Biochemist: The target is a DUF5659 domain-containing protein from Candidatus Kaiserbacteria.

Target sequence: MGRRDKDTDMTDKTNGNHDIFRTSDLPLAAYLDIAGVPLYQVVHEGNGHGVFEFVDEPGREELVKGWYSGQDPIPSAQAFWQQVRLMKRRLEVEIANTKRT

Starting nanobody, numbered sequentially: QVQLVESGGGLVQAGGSLRLSCAASGSLFGVIAMGWYRQAPGKQRELVAAIFSYGHTIYADSVKGRFTLSRDNAKNTVYLQMNSLKPEDTAVYYCNVDKLPDYWGQGTQVTVSS

Predicted structure:
């Protein structure tokens, strides 16, 4: 029975010099998440308005351009739909947290 | 609160066509997507097609190339044009407005005879 590798949590909590891409377009956010762009956080800015913040990596700009031009295919409708539902749940949590404050 | 009025279902021969309509009214702020789902007896409800902000659409693999989803923004109505219908398309079709929370139509029966 081997030991698992040390599972280092995110020990660097600083929002230092990494680039952030922000969008309030929930279907786009689901598209970026399934395409592998790292989701940094979901922010609720009031009145049900959510902003999805991604760690900006090479290729993100082309994904966004493809999404709005309608040229990039969605490889699995079911996977994408499930991702849309996941992003929606993330926003619901942030909305609930904000209303409690 | 959103009210959905579905129409266009019925009985059709295989190879035929139907056009489903779903008119949405009420509070439409914050709509993520509008679309159609279907449920055959004994099966789980499955996505058929959805149209998102800026007009992007997705289709289940089983209907791609045969079904076309469109939206009339002035009427807040989505249309599902179903061509080349097959018996396996037989189901109750439900309109959905995806927002917080979701809203669903009452369902319309589509029956495709061989």
């Amino acid at each position: 029975m081997g030991r698992r590798d040390k599972d280092t949590d995110m020990t660097d909590k600083t929002n230092g010099n990494h680039d952030i891409f922000r969008t309030s377009d929930l279907p786009l956010a689901a598209y970026l998440d399934i395409a592998g762009v790292p989701l940094y956080q979901v922010v609720h800015e009031g009145n049900g308005h959510g902003v999805f913040e991604f760690v900006d990596e090479p290729g993100r700009e082309e994904l966004v351009k493809g999404w709005y031009s309608g040229q990039d295919p969605i490889p699995s409708a079911q996977a994408f739909w499930q991702q849309v539902r996941l992003m929606k749940r993330r926003l619901e949590v942030e909305i609930a947290n904000t209303k409690r404050t | 609160q959103v009210q959905l009025v579905e129409s266009g279902g019925g009985l059709v021969q295989a190879g035929g066509s139907l056009r489903l309509s779903c008119a949405a009214s009420g509070s439409l702020f914050g709509v993520i997507a509008m679309g159609w789902y279907r449920q055959a007896p004994g099966k789980q409800r499955e996505l058929v097609a959805a149209i998102f902000s800026y007009g992007h659409t997705i289709y289940a693999d089983s209907v791609k190339g045969r079904f076309t989803l469109s939206r009339d923004n002035a009427k807040n109505t989505v249309y599902l044009q179903m061509n080349s219908l097959k018996p396996e398309d037989t189901a109750v079709y439900y309109c959905n407005v995806d927002k917080l929370p979701d809203y669903w139509g009452q369902g319309t029966q589509v029956t495709v005879s061989s």

All structures and binding changes here come from computation, with nothing measured at the bench.

Trial 1 is I32K+F52I+L100F. What happens?

Structural biologist: A large predicted loss. In the starting nanobody, Ile32 in CDR1 touches the target's Leu26, Pro27 and Lys88; Phe52 in CDR2 meets Pro27, Phe80 and Val84; and Leu100 in CDR3 meets Lys88, Leu91 and Glu92. The variant has no reliable placement. Lys32 may bring unwelcome charge beside Lys88, but the three swaps share the blame.

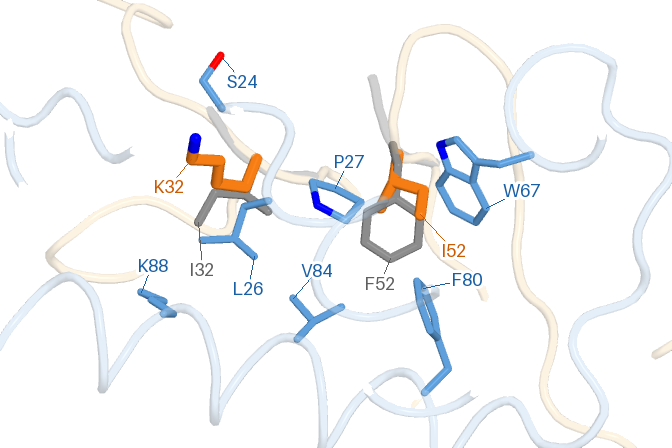
F52I and I32K near the target's Pro27, Phe80 and Lys88, with old side chains gray, new ones orange and target residues blue. Throughout, dashed lines are the polar contacts of just the one model drawn; the discussion ignores those that don't recur across predictions.

Biochemist: What about Y59N+D98G+D102G?

Structural biologist: The calculation strongly disfavors it, and the binding geometry becomes uncertain. The nanobody's CDR3 aspartates, Asp98 and Asp102, both form salt bridges with the target's Lys88, while Tyr59 in CDR2 only grazes Ala77. Glycines remove those charges and may loosen the loop, which seems the likelier cause.

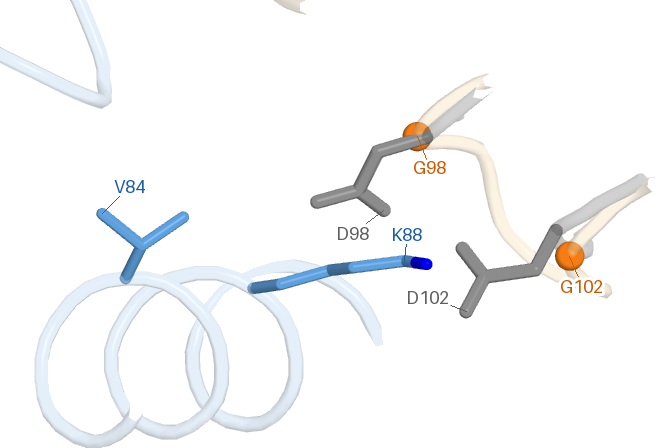
D98G and D102G beside the target's Val84 and Lys88.

Biochemist: And F52Y+Y54E+Y59L, all in CDR2?

Structural biologist: A much poorer predicted binder, with no dependable arrangement. Tyr52 adds a hydroxyl where phenylalanine meets a nonpolar patch. Glu54 replaces a ring resting against the target's Asp25 and Tyr68, and might be repelled by that aspartate. No swap is isolated, so the starting design remains the running best.

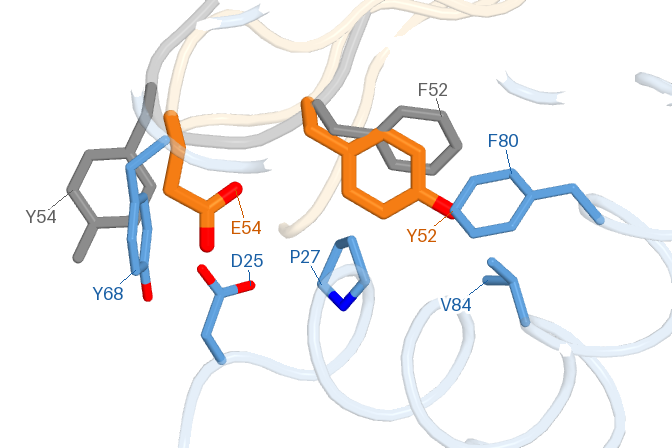
F52Y and Y54E near the target's Asp25, Pro27, Tyr68 and Phe80.

Biochemist: How does V31L+L100I fare?

Structural biologist: It is a far better predicted binder and becomes the running best. The nanobody's Ile100 keeps leucine's contacts with the target's Lys88, Leu91 and Glu92 and adds Ile95, suggesting that its branching suits this helix face. CDR1 position 31 makes no consistent contact before or after. Both swaps carry forward.

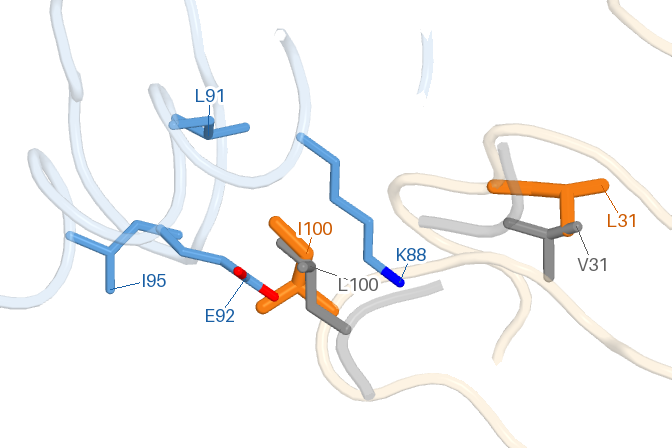
L100I and V31L, with the target's Lys88, Leu91, Glu92 and Ile95.

Biochemist: Trial 5 is D98E alone.

Structural biologist: That is predicted to be strongly deleterious. The nanobody's Asp98 pairs with the target's Lys88, and although glutamate keeps the charge, the complex is no longer confidently modelled. The extra methylene may misplace the carboxylate in these surroundings.

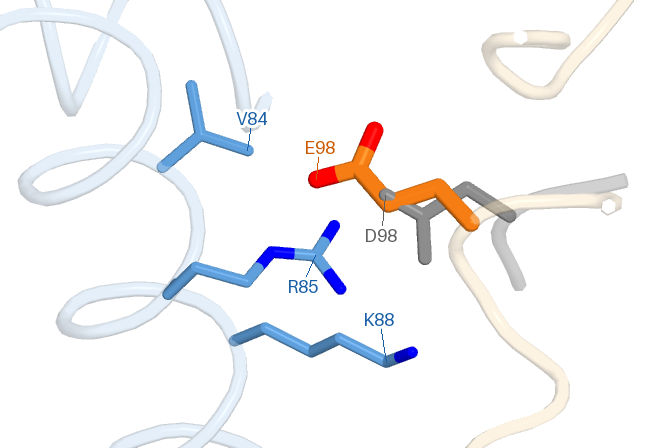
D98E near the target's Val84, Arg85 and Lys88.

Biochemist: What does Y54K do?

Structural biologist: It brings a large predicted loss. In the running best, the nanobody's Tyr54 lies against the target's Tyr68. A flexible lysine may be a poor substitute for that ring here, but the variant's position is too uncertain to tell.

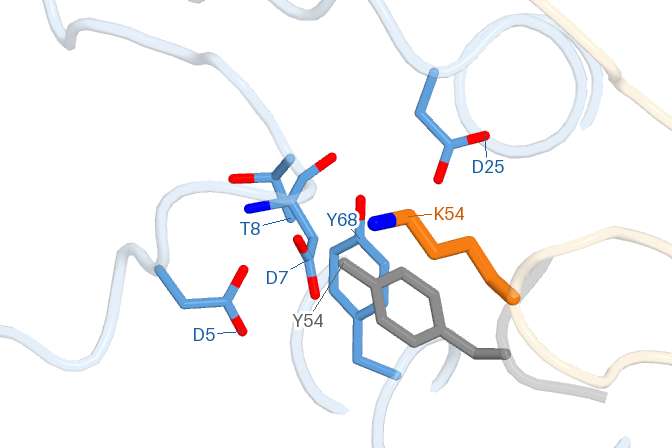
Y54K near the target's Asp25 and Tyr68.

Biochemist: Next, F29M+Y59F+I100F?

Structural biologist: Heavily disfavored by the calculation, with no trustworthy placement. The nanobody's Phe29 in CDR1 touches the target's His49, Tyr59 brushes Ala77, and Ile100 covers the helix from Lys88 to Ile95. Both variants with Phe100 fare badly, so the ring may be too bulky, though it never comes alone.

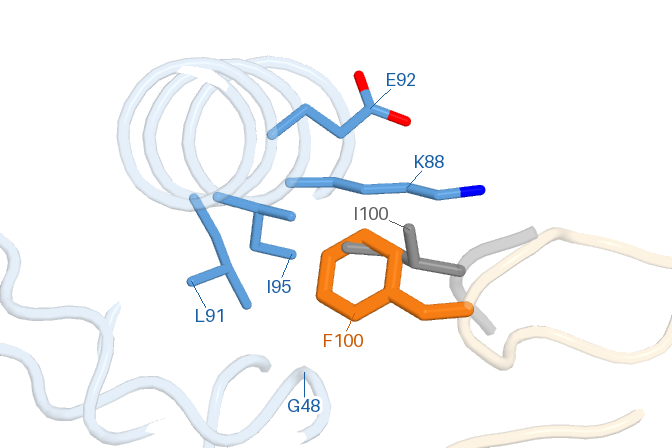
I100F beside the target's Lys88, Leu91, Glu92 and Ile95.

Biochemist: What of I32L?

Structural biologist: The variant is a much poorer predicted binder. The nanobody's Ile32 nestles against the target's Leu26, Pro27 and Lys88, whereas leucine yields no convincing complex. The two are isomers, so shape probably matters here beyond hydrophobicity.

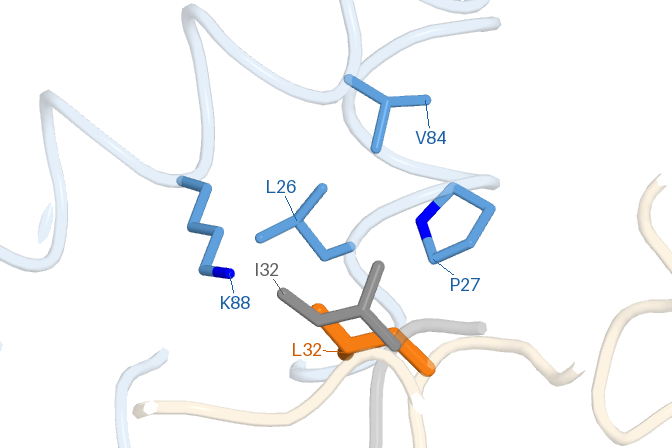
I32L near the target's Leu26, Pro27 and Lys88.

Biochemist: Trial 9 is I100L, restoring the original residue.

Structural biologist: The predicted loss is large. The nanobody's Leu100 keeps the target's Lys88 and Glu92 but loses Leu91 and Ile95, and a new contact between CDR1's Ala33 and the target's Trp81 does not compensate. Since Leu31 is still present, this isolates Ile100 as important to the earlier gain.

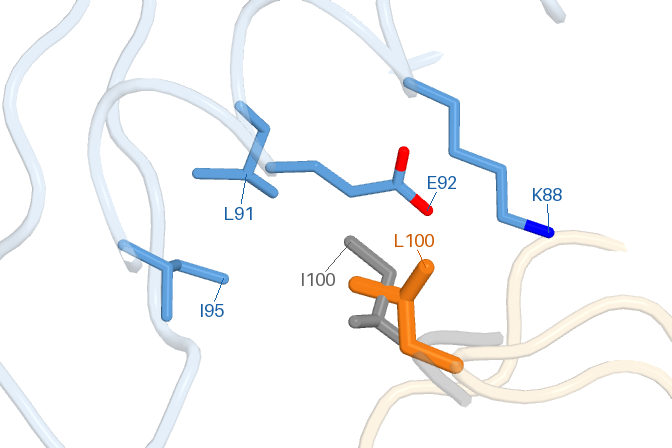
I100L beside the target's Lys88, Leu91, Glu92 and Ile95.

Biochemist: And D98H?

Structural biologist: The calculation disfavors it sharply and cannot place the nanobody reliably. Histidine lacks the negative charge that Asp98 offers the target's Lys88, so losing that salt bridge is a plausible cause, though the glutamate result shows that charge alone is insufficient.

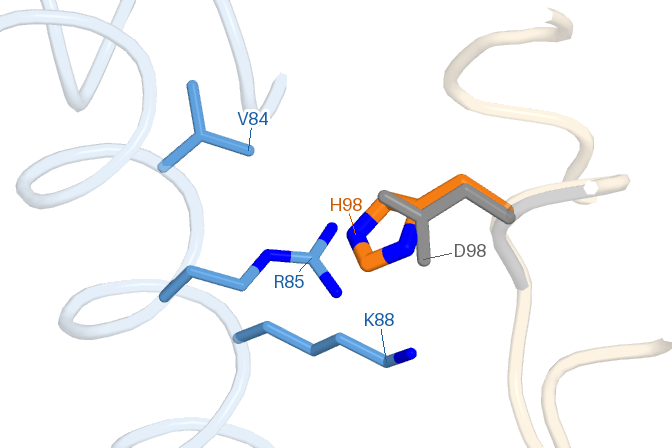
D98H near the target's Val84, Arg85 and Lys88.

Biochemist: How about Y54R?

Structural biologist: It is predicted to be highly deleterious. As with lysine, a long cationic chain replaces the nanobody ring that meets the target's Tyr68, and no clear binding mode emerges. Positive charge by itself apparently cannot replace that packing.

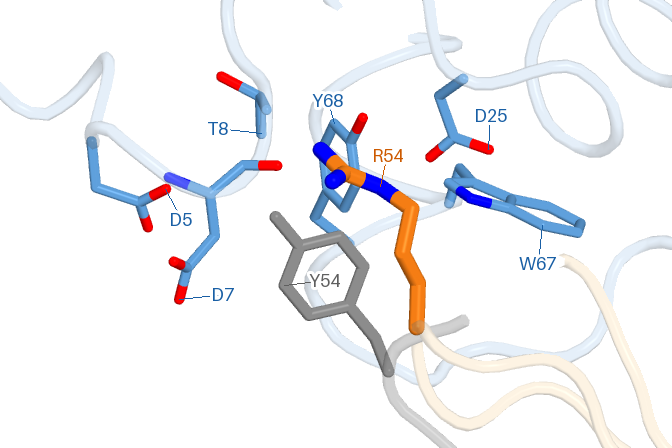
Y54R near the target's Asp25, Trp67 and Tyr68.

Biochemist: Then F52R+Y54L+Y59N?

Structural biologist: This gives a far poorer predicted binder, its position unresolved. Three CDR2 aromatics go together. Arg52 would put a charge against the target's nonpolar Pro27, Phe80 and Val84, Leu54 removes the ring beside Tyr68, and Asn59 alters a marginal contact with Ala77. I suspect Arg52, but cannot separate them.

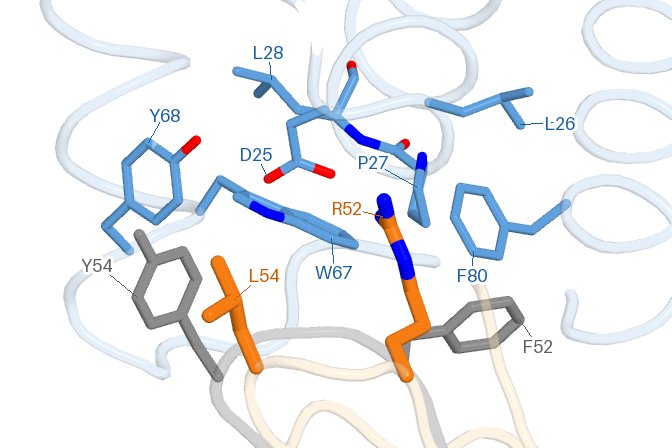
F52R and Y54L near the target's Pro27, Tyr68 and Phe80.

Biochemist: Trial 13 is Y54K+N96L+D98E. What comes of it?

Structural biologist: A clear predicted gain, and all three swaps enter the running best. In CDR3, Asn96 has no regular partner, but Leu96 reaches the target's Trp81. Glu98 keeps the Lys88 salt bridge and adds packing against Lys88 and Trp81, and the nanobody's Ala33 also meets Trp81. Lys54 only skims the target's Asp25 and Tyr68.

Y54K and D98E are each strongly disfavored alone, so context matters. Leu96 may complete a nonpolar cradle for the tryptophan that accommodates the longer glutamate, but N96L is never tried alone.

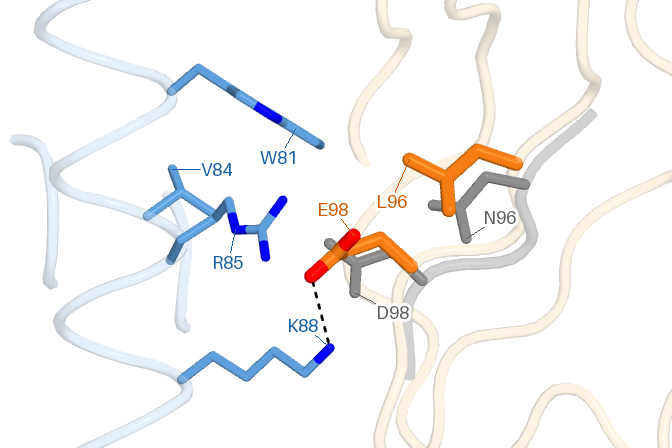
D98E and N96L near the target's Trp81, Arg85 and Lys88.

Biochemist: What does F29L do?

Structural biologist: It causes a large predicted loss. The nanobody's Phe29 now just brushes the target's Asn47, and leucine has no lasting contact. So small a change hardly explains the result; the ring may help shape CDR1.

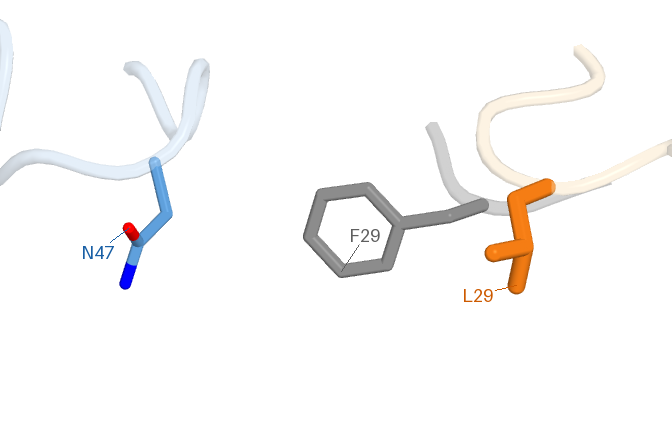
F29L near the target's Asn47.

Biochemist: And K54N?

Structural biologist: Strongly disfavored by the calculation. The nanobody's Asn54 actually sits against the target's Trp67 and Tyr68, where lysine only skims Asp25 and Tyr68. However, the charge near Asp25 is gone, and Ile100 loses the target's Ile95. Closer local packing may come at the expense of the fit elsewhere.

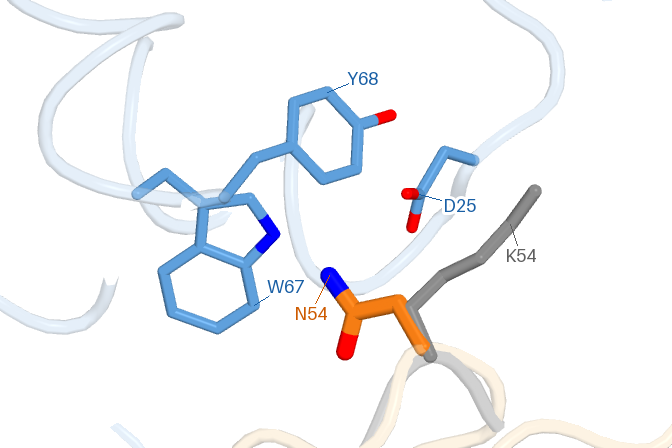
K54N near the target's Asp25, Trp67 and Tyr68.

Biochemist: What about A50E+F52L+D102N?

Structural biologist: The combination is predicted to be severely deleterious, leaving no credible placement. Glu50 in CDR2 puts a charge where alanine touches the target's Trp81. Leu52 removes the ring contacting Pro27, Phe80, Trp81 and Val84, and Asn102 gives up the salt bridge to Lys88. Any of them could be responsible.

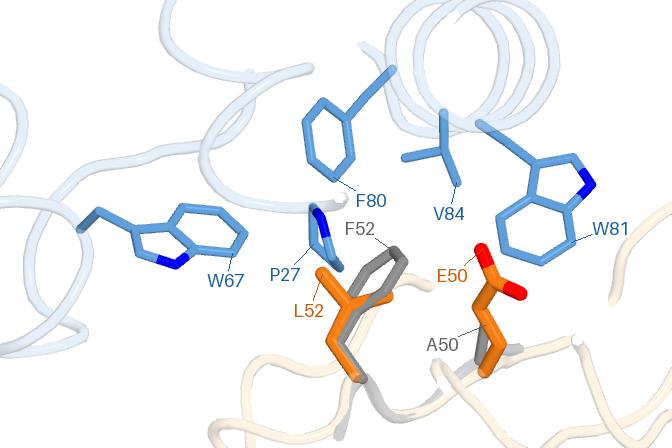
F52L and A50E near the target's Pro27, Phe80, Trp81 and Val84.

Biochemist: Trial 17 is H56R.

Structural biologist: That is a plainly better predicted binder, and the swap is kept. Like histidine, Arg56 in CDR2 touches the target's Trp67 and hydrogen-bonds to its backbone, but it also reaches Gly70 and Ile74. The nanobody's Phe52 gains contact with Trp67, and Lys54 settles against Tyr68. Arginine's length seems to extend the interface while preserving the hydrogen bond.

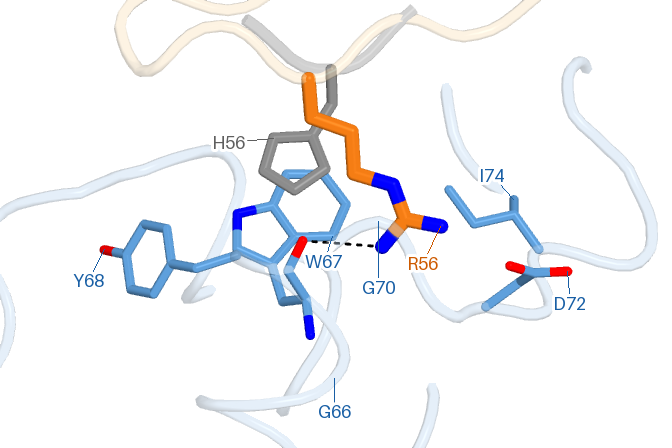
H56R near the target's Trp67, Gly70 and Ile74.

Biochemist: Which design is best overall?

Structural biologist: The one carrying V31L+Y54K+H56R+N96L+D98E+L100I. It is a far better predicted binder than the start, with a confidently modelled interface.

Its sequence: QVQLVESGGGLVQAGGSLRLSCAASGSLFGLIAMGWYRQAPGKQRELVAAIFSKGRTIYADSVKGRFTLSRDNAKNTVYLQMNSLKPEDTAVYYCLVEKIPDYWGQGTQVTVSS

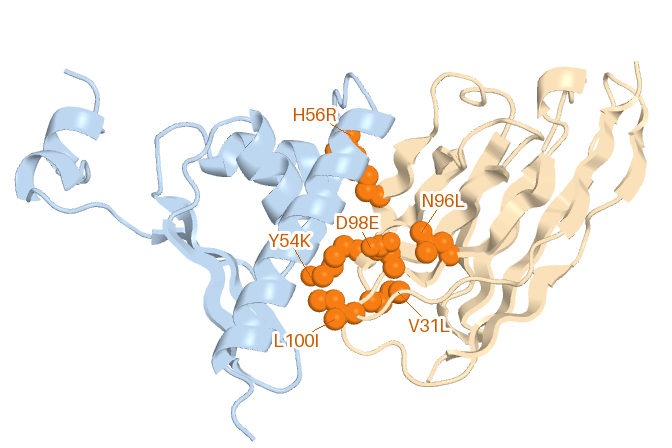
The final complex, with the target pale blue, the nanobody pale orange and side chains that differ from the start as orange spheres.

Biochemist: So what does this target want from a binder?

Structural biologist: The predictions favor a largely nonpolar cradle for the target's Trp81, built from the nanobody's Ala33, Leu47, Ala50, Phe52, Ile58 and Leu96, with a hydrogen bond from framework Tyr37. Phe52 also covers the patch around Pro27 and Phe80, although it is never swapped alone.

The target's Arg85 and Lys88 call for acidic partners. The nanobody's Glu98 and Asp102 form salt bridges with both in the final model, and the Lys99 backbone hydrogen-bonds to Lys88.

Isoleucine is favored over leucine at nanobody position 32, against the target's Leu26 and Pro27, and at position 100, against Leu91 and Ile95. Position 56 prefers arginine's reach along the target's Trp67, Gly70 and Ile74, and position 29 prefers phenylalanine to leucine.

The calculations argue against removing the CDR3 acids, putting charges against the nonpolar patches, or assuming that similar side chains are interchangeable. They also caution against adopting Lys54 or Glu98 singly, since these are favored only together and alongside Leu96.